# Reading a nanobody interface on a Plasmodium-family dynein light chain, one mutation at a time

The target is a putative dynein light chain from Plasmodiidae, the family that includes the malaria parasites. Dynein light chains are small subunits of dynein motor complexes.

Target sequence: MEEPKCDILYEHMNYENKIKLINIAKEIYININNNKINSWRNATIALRDKIKEVLDFNEKGWHIIIGSKFGFFCTHEIYHALHFKLDHIEFLIFKHG

The binder is a nanobody, a single antibody domain that makes contact mainly through three loops, CDR1 to CDR3. Its residues are numbered sequentially along the chain, not by an antibody scheme.

Starting nanobody: QVQLQESGGGLVQAGGSLRLSCAASGRTSSISDIGWFRKAPGKEREFVAAIPLSDGKTYYADSVKGRFAFSRDNAKNTVYLQMNSLKPEDTAVYYCVAFVYLGRVPYGRRLYDYWGQGTQVTVSS

This is the structural model for those sequences.
Amino acid sequence: MEEPKCDILYEHMNYENKIKLINIAKEIYININNNKINSWRNATIALRDKIKEVLDFNEKGWHIIIGSKFGFFCTHEIYHALHFKLDHIEFLIFKHG
Amino acid sequence: QVQLQESGGGLVQAGGSLRLSCAASGRTSSISDIGWFRKAPGKEREFVAAIPLSDGKTYYADSVKGRFAFSRDNAKNTVYLQMNSLKPEDTAVYYCVAFVYLGRVPYGRRLYDYWGQGTQVTVSS
Repeated sequence: MEEPKCDILYEHMNYENKIKLINIAKEIYININNNKINSWRNATIALRDKIKEVLDFNEKGWHIIIGSKFGFFCTHEIYHALHFKLDHIEFLIFKHG
Repeated sequence: QVQLQESGGGLVQAGGSLRLSCAASGRTSSISDIGWFRKAPGKEREFVAAIPLSDGKTYYADSVKGRFAFSRDNAKNTVYLQMNSLKPEDTAVYYCVAFVYLGRVPYGRRLYDYWGQGTQVTVSS
């Protein structure tokens, strides 16, 4: 399967975590497309679980939104926000609280 | 378009060393970042090390800090990963990756990634 197109829409995140998160999201995206993940709720849970496993930072206060049509407004802790698209699916990941 | 060729993998005993190489060809002037990921059986692919070429700072995964050293040959479009004090958990296929950021669009940038074929590293206990 080809790597999806990636558009980074907003980034305020250290380099290592950005690269890790995009890579994790690509795996989730492939699993959505292959029907191994069958709901958006399960996709957010899978991403959360991978974040806990792979990223080396405090887990409290993380929020994950995955979808193709939504409006949002949020504030976030410094260096703890990333918003990007894989093809047509948006991933919004940020820490607040 | 960027093409990457890895070499230098193999079998080594725990505590040993290997040096991986990655030669880049094609539109190499467009490369923004270059680095290494690895994939072990039953695990997702994992970040190892990378250098954003504009700032010159090398980033390492915590699991390899102090043991692995990233370097590059100024003239040859080649990067290296010196792997010391190897452990069985370092066993994986190691992939070279090049990232290319194109354009400035409203609210973002397009990211392309180009991957090599991978080279196997096996660390026996």

The site combines a strand edge (target C6 to E11), a helical face (target Y15 to E27, with K50 nearby) and the loop at target E3 to K5. Greasy side chains such as I8, I19 and I22 sit among many charged ones. In the starting model, binder D33, A50, P52 and Y59 gather around target Y15, F37, F47 and F99 cover the helix, and CDR3 runs along the strand.

Both the structures and the binding effects here are computed, not measured, and only experiments could confirm them. Each candidate is compared with the incumbent, the best design so far.

1. What if D33 in CDR1 and F99 in CDR3 both change, as D33T + F99L? The pair is predicted to be strongly deleterious, so the starting design remains the incumbent. There, D33 hydrogen-bonds to and packs against target Y15, while F99 packs on target I19. The candidate has no reliably modelled placement, so its new contacts can't be read. Losing the acid's charge and the phenylalanine's aromatic ring may both matter, but the pair can't separate them.

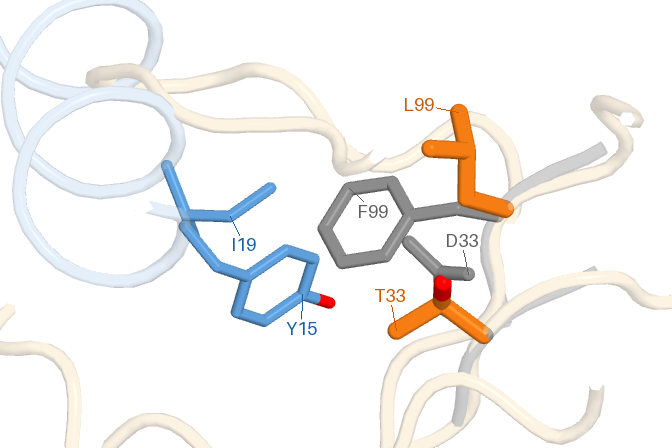
D33T + F99L laid onto the earlier pose, with old side chains in gray, new ones in orange and target Y15 and I19 in blue. Here and below, any dashes link polar atoms that lie close in one sampled model; only those that persist from model to model count as bonds in the text.

2. Can a long, charged side chain replace the CDR2 tyrosine, as in Y59R? This mutation is predicted to be strongly deleterious, and the incumbent stays. Y59 packs against target Y15, but with arginine the model gives no trustworthy docking. A likely reason is the loss of an aromatic side chain beside target Y15.

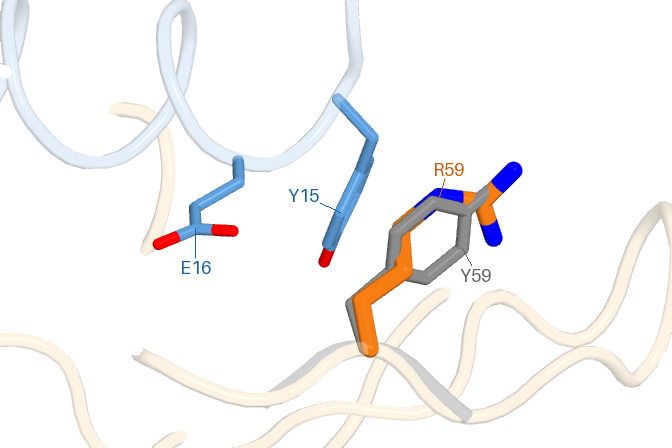
Y59R laid onto the earlier pose, near target Y15 and E16.

3. Would a large aromatic at position 33 suit the same tyrosine, as in D33W? The modelled interaction gets much weaker, and the incumbent is kept. D33 offers target Y15 a hydrogen bond as well as packing, and no dependable arrangement shows what W33 would do instead. Tryptophan removes the negative charge, which is probably part of the problem.

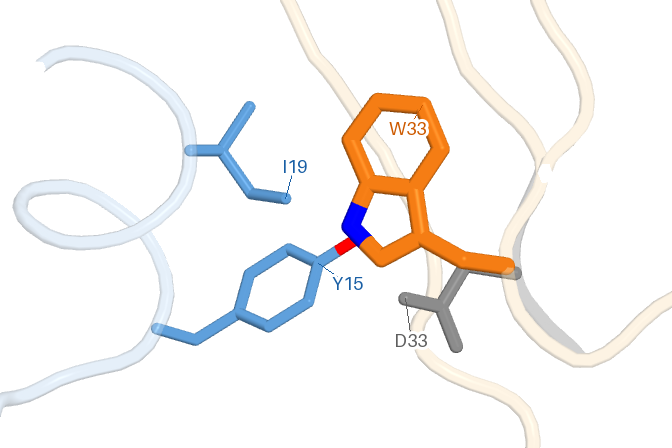
D33W laid onto the earlier pose, near target Y15 and I19.

4. How does CDR3 respond to F99M + R110Y? Together these are predicted to be strongly deleterious, leaving the incumbent in place. F99 packs on target I19, and R110 both packs on target D7 and forms a salt bridge with it. The binder's position is too uncertain to assign replacements for those contacts. Tyrosine can't supply arginine's positive charge, a plausible contributor, though the share due to F99M is unknown.

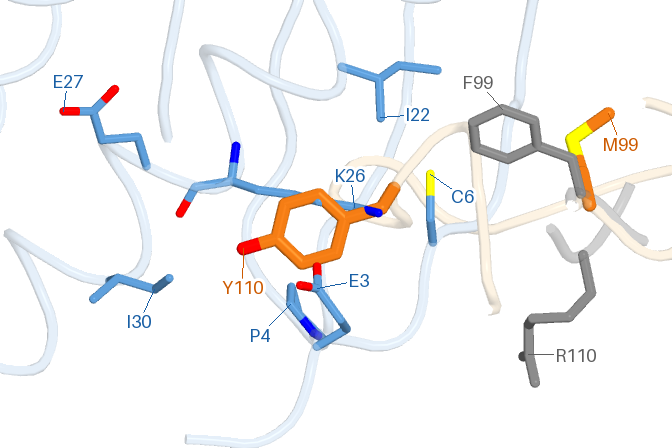
F99M + R110Y laid onto the earlier pose, with nearby target residues including C6, I22 and K26.

5. What about two polar contacts at once, with Y101L + R110N? This candidate is also predicted to be strongly deleterious, so the incumbent doesn't change. Y101 hydrogen-bonds to target K18, and R110 pairs with target D7. Leucine can't make a side-chain hydrogen bond and asparagine carries no charge, so both polar links are probably compromised. The model offers no firm new interface, and neither mutation can be blamed alone.

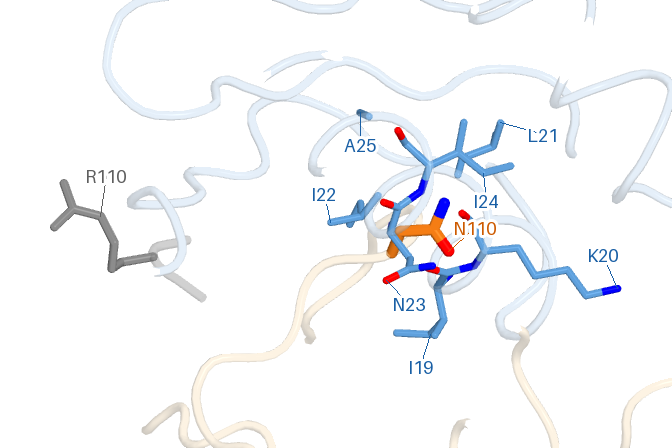
R110N, from the Y101L + R110N candidate, laid onto the earlier pose near target I19, I22 and N23.

6. What does R110 contribute by itself, if R110G removes its side chain? The mutation is predicted to be strongly deleterious, and the incumbent holds. Glycine has neither the charge to pair with target D7 nor a side chain to pack on it. With nothing else changed, the result points to R110 as important, probably through that salt bridge, although no settled pose shows the aftermath.

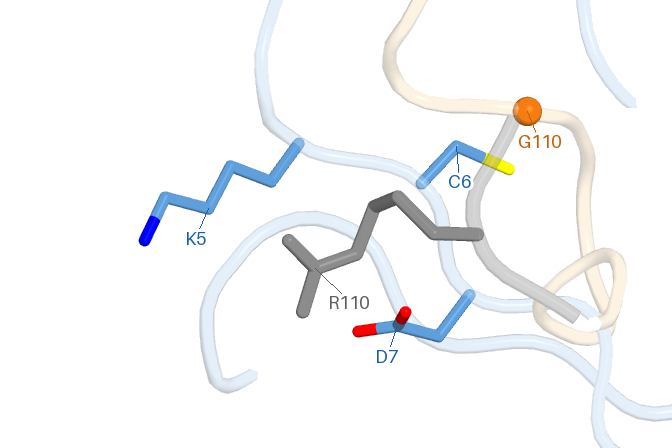
R110G laid onto the earlier pose, near target K5, C6 and D7.

7. Can CDR3 tolerate Y101G + L111P? The modelled interaction gets much weaker, and the incumbent carries on. L111 pairs backbone to backbone with target C6 and packs on target C6 and I8, while Y101 hydrogen-bonds to target K18. Proline lacks the backbone N–H of other residues, so it may disturb the strand-like pairing. The docking is unresolved, and the two effects remain entangled.

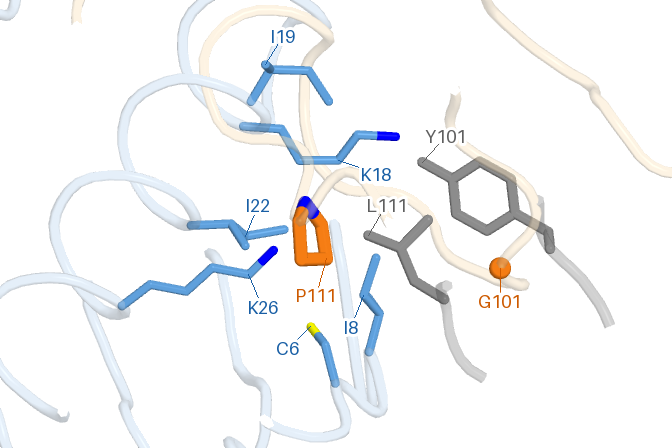
Y101G + L111P laid onto the earlier pose, near target C6, I8 and K18.

8. Does one hydroxyl group matter at the edge of the interface, as in Y107F? The mutation is predicted to be strongly deleterious, so the incumbent survives. Yet Y107 only grazes target L9 and Y10, and phenylalanine keeps its aromatic ring. The contacts don't explain so large a drop, and the model finds no convincing placement to examine.

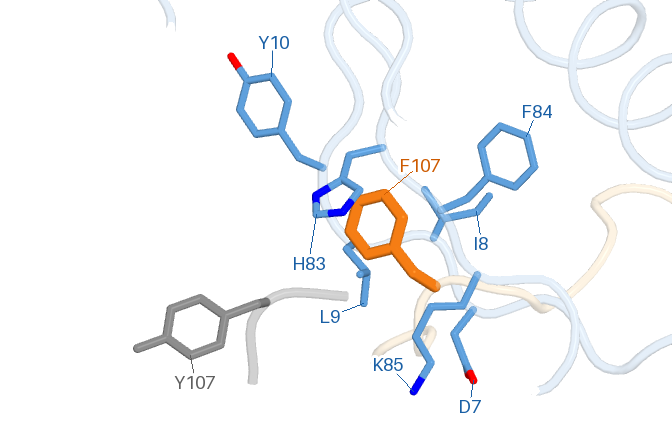
Y107F laid onto the earlier pose, near target L9 and Y10.

9. What if CDR2 gains a lysine and CDR3 a small polar residue, through P52K + V105S? The pair is predicted to be beneficial, and this candidate becomes the incumbent. K52 still packs on target Y15, as P52 did. V105 had no steady contact, and S105 makes only a marginal one with target E11. The binder shifts on the target, and P106 now packs on target Y10. These contacts don't show which mutation helps, or why.

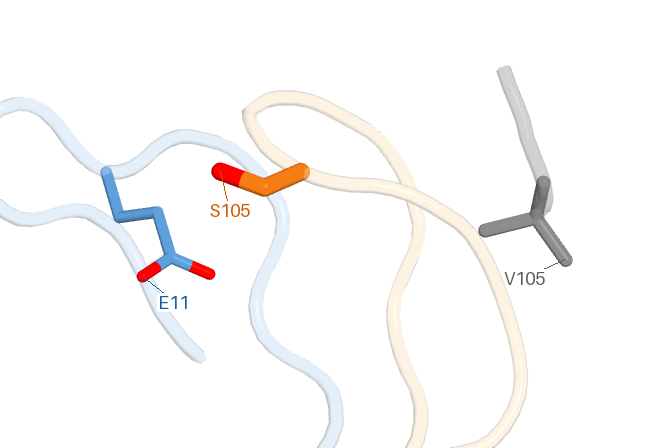
V105S, from the P52K + V105S candidate, with the old binder laid onto the new pose near target E11.

10. Should an acid near the helix give way to a broad aromatic, as in D113W? The mutation is predicted to be beneficial, and the incumbent now carries W113. D113 formed a salt bridge with target K26 but sat close to the like-charged target E3. W113 instead packs across target I19, I22, N23 and K26. W115 gains a hydrogen bond to target E3, while R45 loses its salt bridge there and P106 leaves target Y10. The large aromatic surface probably outweighs the lost charge pairs.

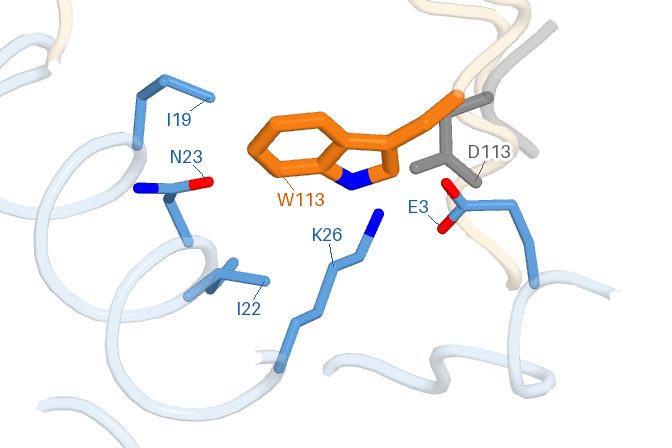
D113W beside target E3, I19, I22, N23 and K26.

11. Can the strand-facing part of CDR3 be made greasier with S105V + L111F? The pair is predicted to be beneficial, and both mutations join the incumbent. V105, a return to the starting residue, now packs on target D7. F111 keeps the backbone pairing with target C6 and the packing on target I8. Nearby, Y112 gains packing on target E3 and P4, and its side chain hydrogen-bonds to the backbone of E3. Y101 loses its bond to target K18. The added contacts around Y112 may help, but credit can't be divided between the two mutations.

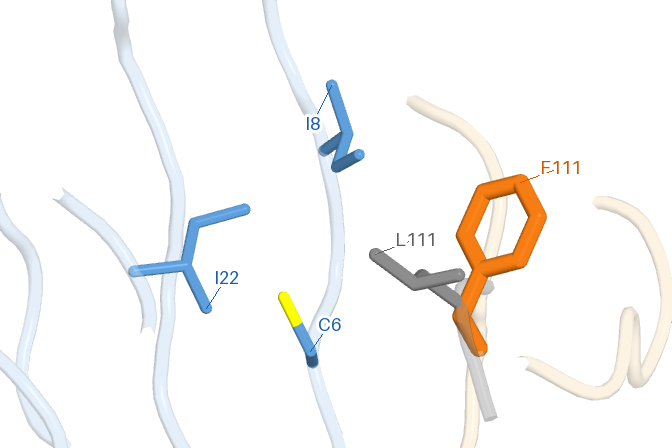
L111F, from the S105V + L111F candidate, near target C6, I8 and I22.

12. Are flexible aliphatic side chains acceptable in Y59M + F99L? This candidate is predicted to be deleterious, though less severely than many others, and the incumbent is retained. M59 still packs on target Y15, but L99 loses the steady contact F99 had with target I19. W113 also leaves target I22. Leucine's smaller, non-aromatic side chain may explain part of the loss, but Y59M could contribute too.

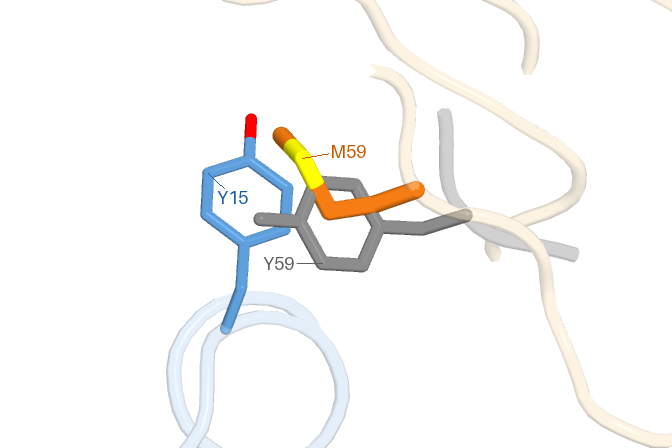
Y59M, from the Y59M + F99L candidate, beside target Y15.

13. With CDR3 now remodelled, how do D33S + R110Y fare? They are predicted to be strongly deleterious, and the incumbent stays put. D33 still bonds to target Y15, while R110 packs on target K5 and D7 and keeps its salt bridge with D7. Both mutations remove a charge, a likely weakness, but their effects can't be separated and the resulting pose is unreliable.

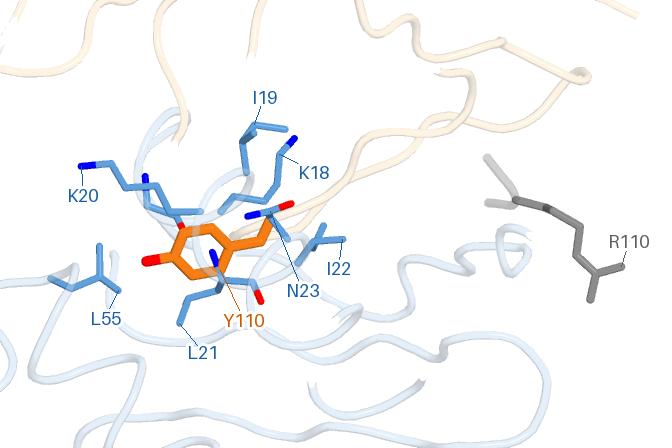
R110Y, from the D33S + R110Y candidate, laid onto the earlier pose near target K18, I19 and I22.

14. Can a lysine at 59 and a compact residue at 113 do the job, as Y59K + W113V? The modelled interaction gets much weaker, leaving the incumbent untouched. Y59 packs on target Y15, and W113 spans target E3, I19, I22, N23 and K26. Both replacements give up an aromatic ring, which probably costs packing. No clear docked state emerges to show how much each one matters.

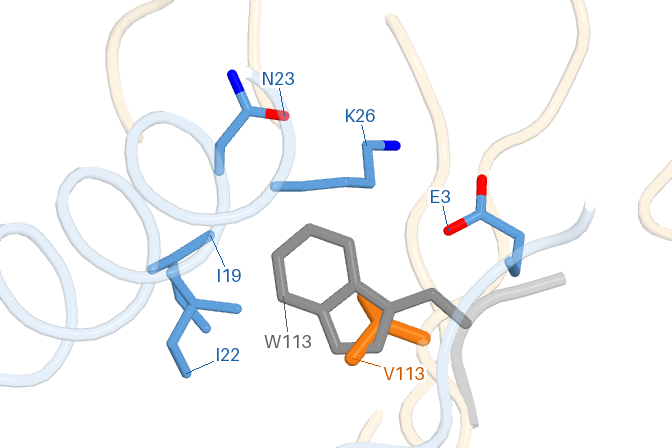
W113V, from the Y59K + W113V candidate, near target E3, I19, I22, N23 and K26.

15. How close a substitute is asparagine in D33N? It is predicted to be strongly deleterious, so the incumbent is unchanged. N33 still hydrogen-bonds to and packs on target Y15. Elsewhere, F37 loses target I19, R45 loses a hydrogen bond to target N23, and A50 loses target Y15. The missing negative charge is a possible cause, but no contact at position 33 directly explains the result.

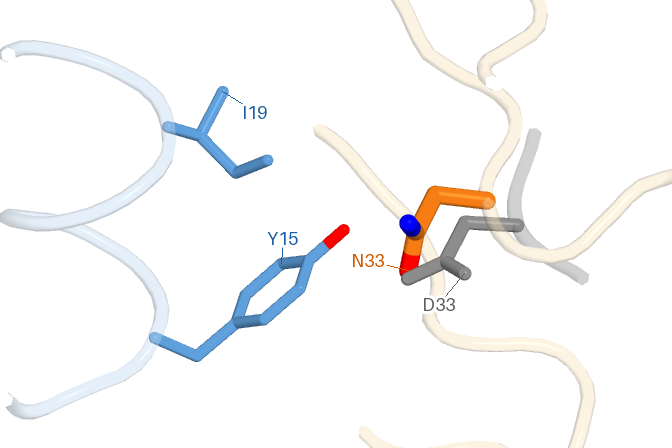
D33N beside target Y15 and I19.

16. Are two tyrosine hydroxyls needed, or will Y107F + Y112L serve as well? The pair is predicted to be neutral, and the incumbent is kept. F107 grazes target I8 and L9 just as Y107 did. L112 loses the hydrogen bond to the backbone of target E3 and the packing on P4, but still packs on E3 and K5. W115 gains packing on target E3, which may offset some of the loss.

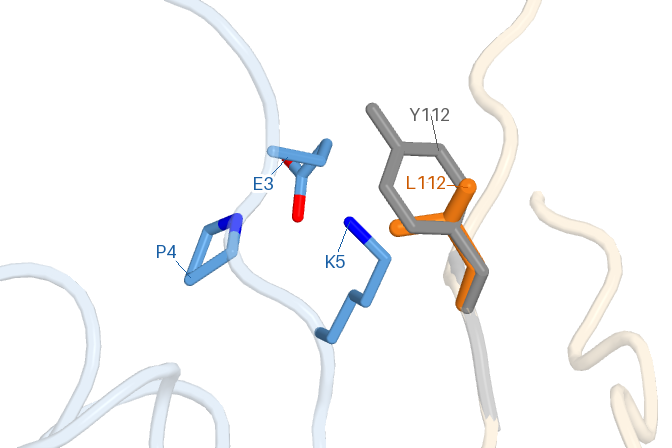
Y112L, from the Y107F + Y112L candidate, near target E3, P4 and K5.

The best design overall is the candidate from paragraph 11. It differs from the start by P52K, L111F and D113W, and its modelled interaction is much stronger.

Final nanobody: QVQLQESGGGLVQAGGSLRLSCAASGRTSSISDIGWFRKAPGKEREFVAAIKLSDGKTYYADSVKGRFAFSRDNAKNTVYLQMNSLKPEDTAVYYCVAFVYLGRVPYGRRFYWYWGQGTQVTVSS

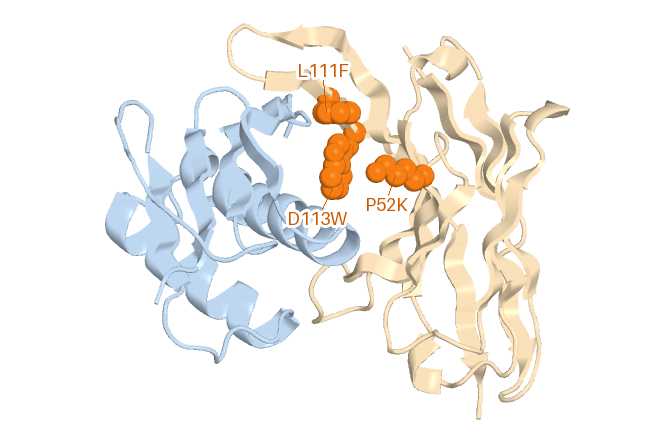
The whole final complex, with the target in pale blue, the binder in pale orange and the changed side chains as orange spheres.

What does this target want from a binder? Around target Y15, the predictions favor aspartate at 33 and an aromatic at 59. Every replacement tried at 33 does badly, even asparagine, which keeps the local contacts. Arginine at 59 fails alone, while lysine and methionine were tested only alongside other mutations.

On the helix, the predictions favor broad, greasy packing over target I19 and I22. Tryptophan at 113 is the clearest gain, since it was tested alone. Phenylalanine at 99 also looks worth keeping, though leucine and methionine there were never tried in isolation.

Along the strand, position 110 calls for a positive charge facing target D7, and its removal is harmful even as a single mutation. Phenylalanine at 111 fits a favorable combination that keeps the backbone pairing with target C6, whereas proline there belongs to a pair that does badly.

Other positions are less settled. Lysine at 52 arrived with another mutation and has no steady contact in the final model. Tyrosine at 101 can lose its bond to target K18 without spoiling a better design. Y107F looks harmful in one setting and harmless in another, where it was paired with Y112L. The predictions therefore favor keeping D33 and R110, preserving the aromatics that cover target Y15 and I19, and avoiding changes that strip away charge or ring surface there.